# Shaping a nanobody against a GreA/GreB domain

The target is the C-terminal domain of a clostridial GreA/GreB transcription elongation factor. The site spans several strands, their loops and a little helix, with an acidic turn beside a largely hydrophobic patch.

Target sequence: MLKDAEVINEEDVQTTEVNVGTTVRIQDLETDEEFSYKIVGTTEADPLNNKISNASPVGKALIGNKVGDEVEIEAPAGKISYKVLAIKK

Starting nanobody: QVQLVESGGGLVQAGGSLRLSCAASGFTISTYAGAWYRQAPGKEREWVAAITANGSITRYADSVKGRFTISRDNAKNTVYLQMNSLKPEDTAVYYCNVRPPPAYDSAGPYWGQGTQVTVSA

In silico complex, binder last:
Amino acid sequence: MLKDAEVINEEDVQTTEVNVGTTVRIQDLETDEEFSYKIVGTTEADPLNNKISNASPVGKALIGNKVGDEVEIEAPAGKISYKVLAIKK
Amino acid sequence: QVQLVESGGGLVQAGGSLRLSCAASGFTISTYAGAWYRQAPGKEREWVAAITANGSITRYADSVKGRFTISRDNAKNTVYLQMNSLKPEDTAVYYCNVRPPPAYDSAGPYWGQGTQVTVSA
């Protein structure tokens, strides 16, 4: 992690959080499969091009989270959990 | 009309093998991740194994590593669990579970009805 990053001093880098316009890499905690999505407004949503709406269940649950956070989505047939691995503006 | 049906369970002696199948109907599982869970009487349902939609990653609970293999055949719309070196503690109802990727999370997850596996000493 740190070897791939720009030099990071004592400044708090936890201010970067998932929001509209950011690209987030997440990991399915059951399969370890990773996905990357750009969070967009509903009119720009395009799942085939990895753009998910901030109003979708997954998009909504991701908003406001930081790297390392785990998010849980309640679905009718059970819970689905993802971990935020990376956020890019 | 959407359905997952497990099959292949039964009674087997310790050390034996069984192969479970989970066939989907009414939808195509090729973009869905697959998993197997099990529940013994009086216990909570526990995760056993998982496989990514394209089969590239498989994961296993520590209790079954080296003995069980999850696989899938997307052309047959089916997920499998090969169970080798079975032990009495593997006795449970086994459930198949599939779920879509995050961008398509409006359909599922889905569960099957379960198939009984009984391993005699």

Numbering is sequential along each chain rather than by an antibody scheme. All structures and binding effects here come from computation, not measurement.

## CDR3 and the acidic turn

P101L is predicted to destabilize the complex. The CDR3 proline only grazes target F35 and Y37, and with leucine the model cannot place the binder reliably. Such faint contacts do not explain the loss.

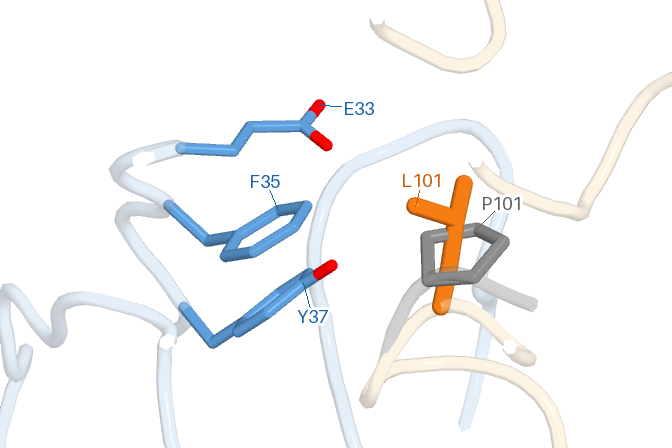
P101L beside target E33, F35 and Y37, with the old side chain gray, the new one orange and target residues blue. Dashes in these pictures mark polar contacts in a single prediction; the text goes by what most predictions agree on, which may be fewer bonds.

With R59M, predicted binding is greatly diminished. This CDR2 arginine lies along target E30 to D32, hydrogen-bonds to the L29 and E30 backbone and forms a salt bridge with D32. Methionine has length but no charge or side-chain donors, which probably explains why no dependable pose emerges.

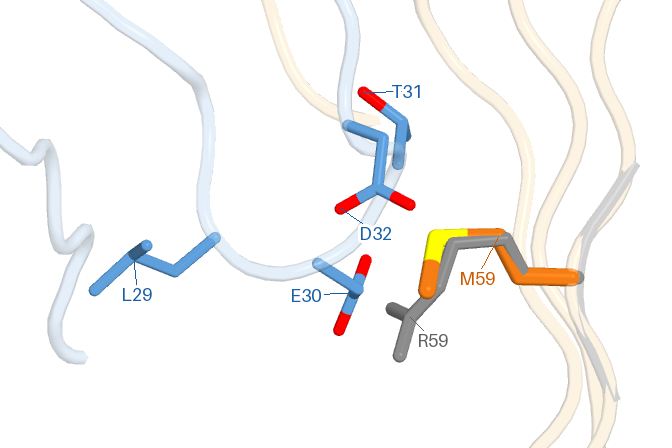
R59M, overlaid on the earlier pose, near target L29 to D32.

The P102V and Y104H variant is predicted to bind more weakly than the best design so far. In CDR3, P102 nestles among target I26, F35, Y37, V58 and Y82, while Y104 rests on P47. The variant's placement is uncertain, and neither substitution can be blamed separately.

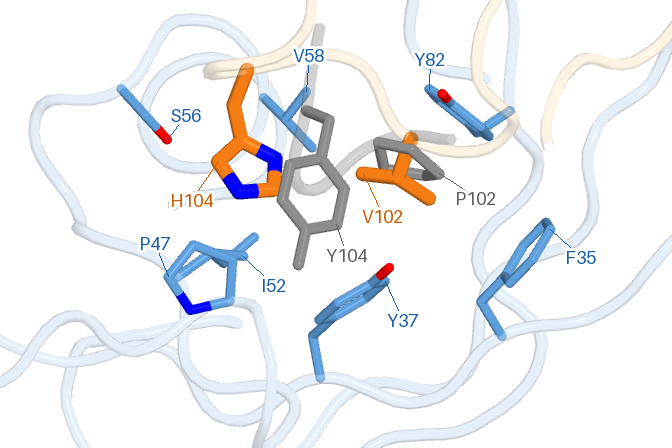
P102V and Y104H near target F35, Y37, P47, V58 and Y82.

Under Y104N, predicted affinity hardly moves. Asparagine gives up the contact with target P47 and finds no lasting replacement, so the ring seems to contribute little. The starting design stays.

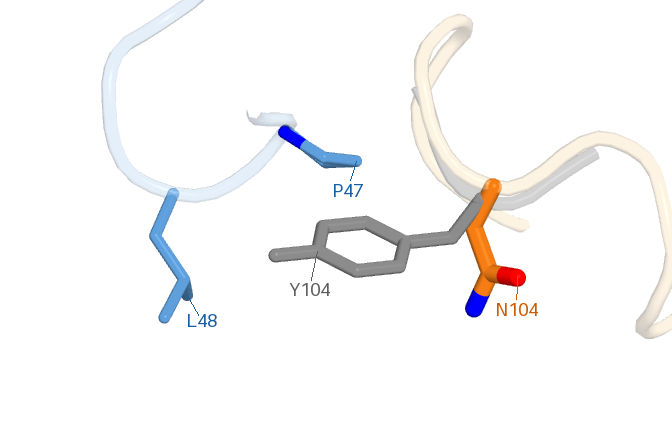
Y104N beside target P47 and L48.

## The far end of CDR3, and CDR2

P109I boosts predicted binding and is carried forward. The CDR3 proline touches target A75 and A77, whereas isoleucine reaches A77, G78 and I80. Its branched hydrocarbon plausibly covers this nonpolar stretch better.

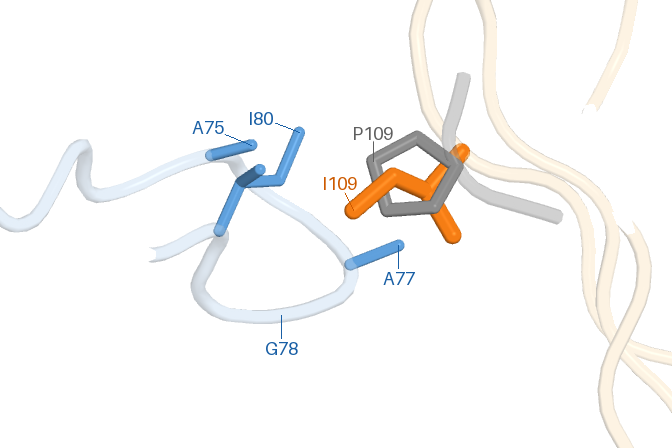
P109I with target A75, A77, G78 and I80.

Together, I51P and R59N are expected to leave the binder holding far less tightly, with no trustworthy pose. In CDR2, I51 only brushes target T31, but proline could distort its strand. Asparagine, like methionine, cannot replace the salt bridge from R59 to target D32. Either change could be responsible.

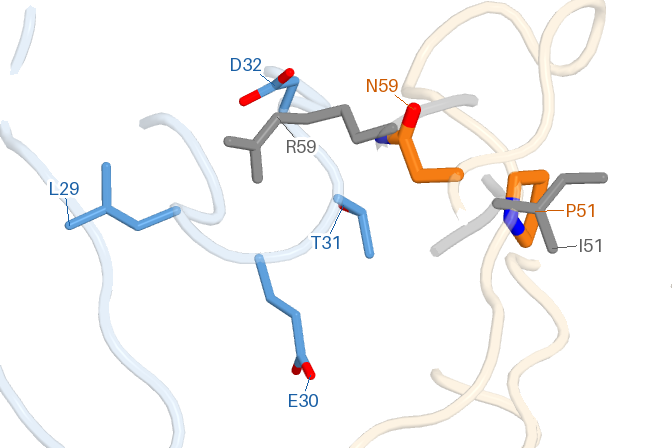
I51P and R59N near target L29 to D32.

T52S leaves predicted stability about the same and is not kept. Without its methyl group, this CDR2 residue loses target T31 but still meets E33, which binder I57 now also touches. The methyl appears dispensable.

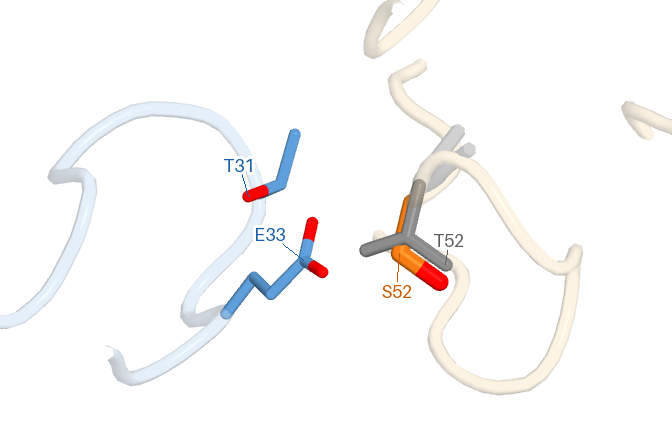
T52S beside target T31 and E33.

## The aromatic patch and its surroundings

With P101L, now alongside I109, predicted binding is enhanced, and the substitution is kept. Both proline and leucine lie against target F35, while binder I57 shifts from target D32 to E33. Leucine suits an aromatic neighbor, but the contacts do not explain why its effect reverses once I109 is present.

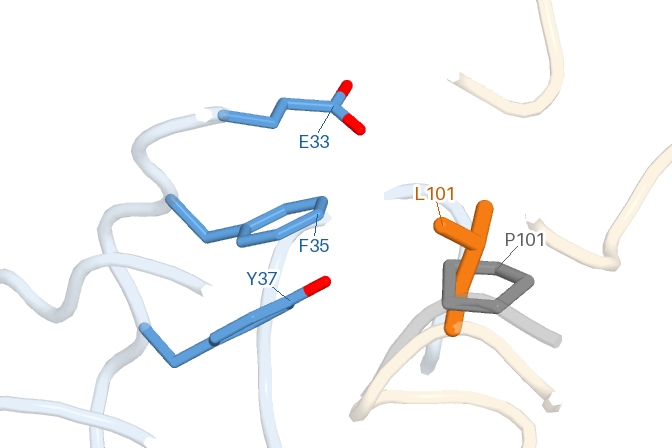
P101L next to target E33, F35 and Y37.

The A35P and Y104R variant has much weaker predicted binding than the best design so far, and no convincing pose. A35, in CDR1, scarcely reaches target E30, and proline there may disrupt the nanobody's sheet. Arginine replaces the ring that meets target P47 with a charge. Their effects cannot be separated.

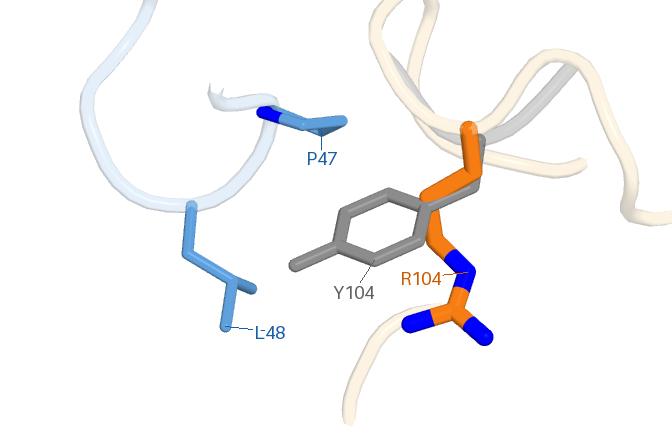
Y104R near target P47 and L48.

Under A35Y and L101N, predicted affinity falls sharply and the pose becomes uncertain. Tyrosine may crowd the space near target E30, while polar asparagine is a poor substitute for leucine against F35. Both are plausible causes.

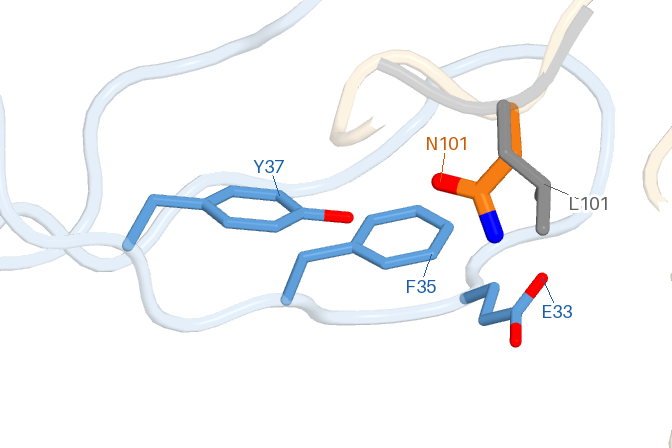
L101N, overlaid on the earlier pose, near target E33, F35 and Y37.

## Charges along the acidic turn

A53R greatly reduces predicted binding. The CDR2 alanine hardly meets target E33, and arginine forms a salt bridge with it. Elsewhere, binder L101 gains target D28, and the A103 backbone hydrogen-bonds to target Y82. However, binder I57, R99 and P102 lose target E33, I80 and I26, respectively. In this background, the new bridge may come at the expense of the wider fit.

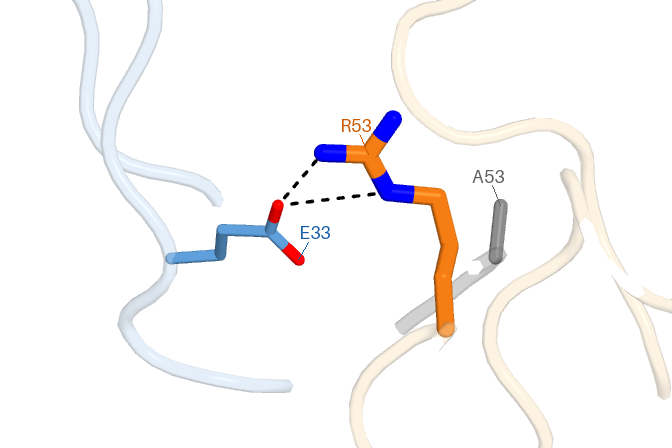
A53R beside target E33.

R99L is expected to leave the binder gripping far less tightly. This CDR3 arginine forms salt bridges with target D28 and E30 and also leans on I80. Leucine cannot pair with either acid, a likely reason the model finds no reliable arrangement.

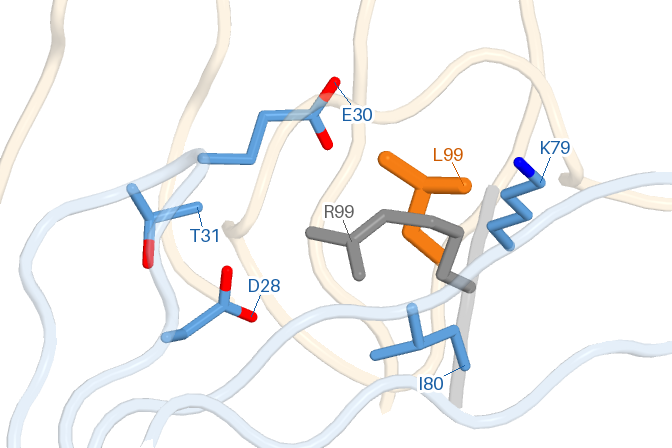
R99L, overlaid on the earlier pose, near target D28, E30 and I80.

## CDR3 across the hydrophobic surface

P100L with A103L is predicted to destabilize the complex severely. Position 100 trades its contact with target I80 for a glancing one with Y82, while L103 meets target Y37 and P47 just as alanine does. The extra bulk finds little new surface, and losing proline may loosen the loop, though neither change is isolated.

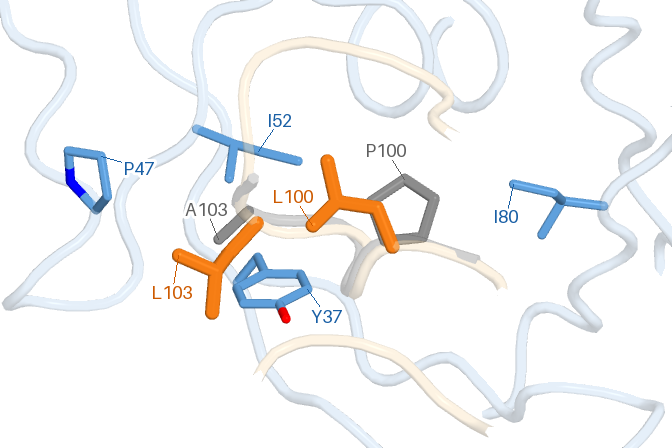
P100L and A103L with target Y37, P47, I52 and I80.

With A53R and D105V together, predicted binding is enhanced, and both are carried forward. R53 again bridges to target E33. In CDR3, D105 touches target P57 and V58 and hydrogen-bonds to the V58 backbone; valine instead settles against V58, A75 and I80. Binder I109 gains a backbone-to-backbone hydrogen bond with target P76, I57 moves from target E33 to D32, and T52 loses target T31.

Since A53R alone fares poorly on the same parent, D105V makes the difference. Replacing a charge with hydrocarbon among nonpolar neighbors seems worth the lost hydrogen bond.

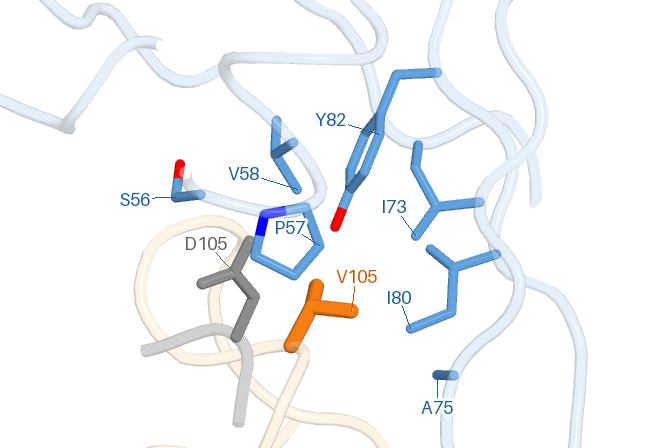
D105V among target P57, V58, I73, A75 and I80.

## Both flanks of the site

The R53A and I109P variant is predicted to bind far more weakly than the best design so far. Alanine loses the bridge to target E33, and proline keeps G78 and I80 but loses A77 and the hydrogen bond to P76. Binder P100 gains target I80, but binder W47 and A50 part from target E30, and I57 from D32.

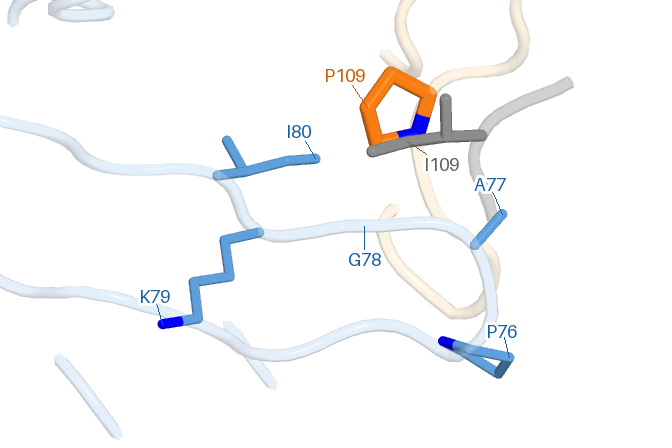
I109P near target P76 to I80.

Under I109P alone, predicted affinity moves downward. Proline, which has no backbone NH, loses the bond to target P76 and only skims A75, A77, G78 and I80. The drop is smaller than with both reversions, suggesting that R53 helps once V105 is present.

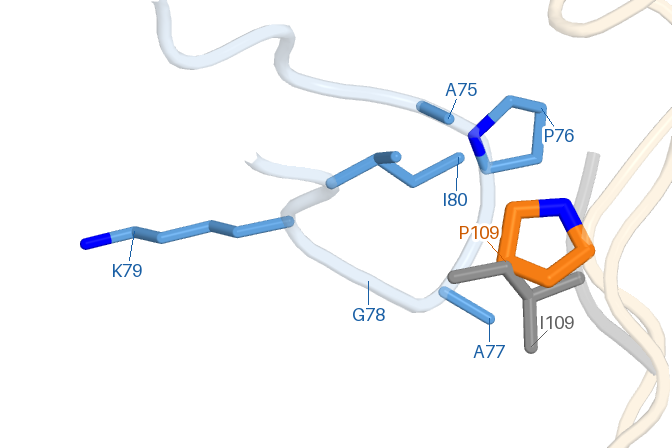
I109P beside target A75 to I80.

N97Y with S106R greatly reduces predicted binding. Both CDR3 positions start with only marginal contacts. Y97 now presses against target E30 and hydrogen-bonds to it, binder W47 also bonds to E30, and R106 meets target P57. These gains do not explain the decline, although the larger side chains might strain the fit.

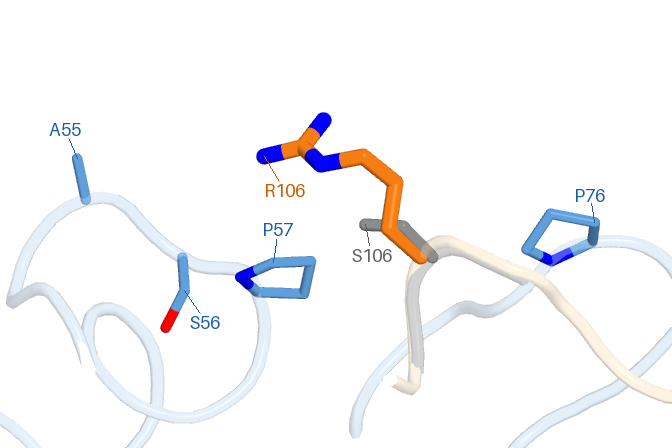
S106R near target A55, S56, P57 and P76.

## What this target wants

The best design overall carries A53R, P101L, D105V and P109I. Its predicted binding is far better than that of the start, and its interface is modelled with confidence.

Final sequence: QVQLVESGGGLVQAGGSLRLSCAASGFTISTYAGAWYRQAPGKEREWVAAITRNGSITRYADSVKGRFTISRDNAKNTVYLQMNSLKPEDTAVYYCNVRPLPAYVSAGIYWGQGTQVTVSA

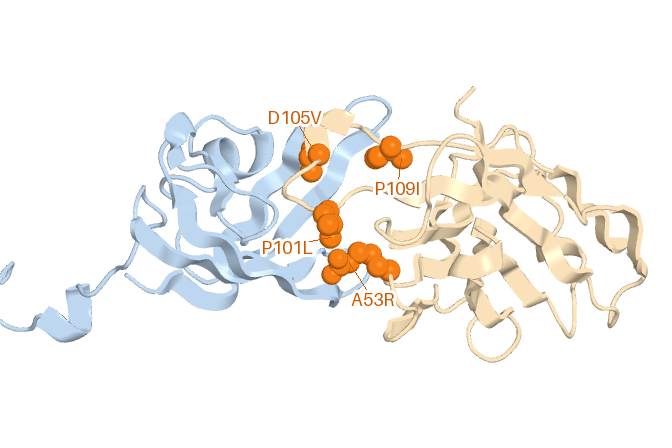
The final complex, with the target pale blue, the binder pale orange and substituted side chains as orange spheres.

At the acidic turn, the predictions favor arginines: binder R59 for target D32 and the nearby backbone, and R99 for D28 and E30. R53, facing target E33, appears helpful only with V105. From the framework, binder Y37 hydrogen-bonds to target E30, and W111 to the A77 backbone.

On the hydrophobic surface, they favor nonpolar CDR3 side chains. P102 sits in the target's aromatic cluster, V105 against V58, A75 and I80, and I109 along A77, G78 and I80. L101 covers target F35, but helps only in designs with I109. Binder positions 52 and 104 tolerate smaller polar residues.

The predictions argue against neutralizing R59 or R99, or restoring proline at 109. Prolines at 35 and 51 and bulkier residues at 35, 97, 100, 103 and 106 also warrant caution, though each appears only in a paired change. Extra contacts alone do not ensure better predicted binding, and a substitution's value can depend on the rest of the binder.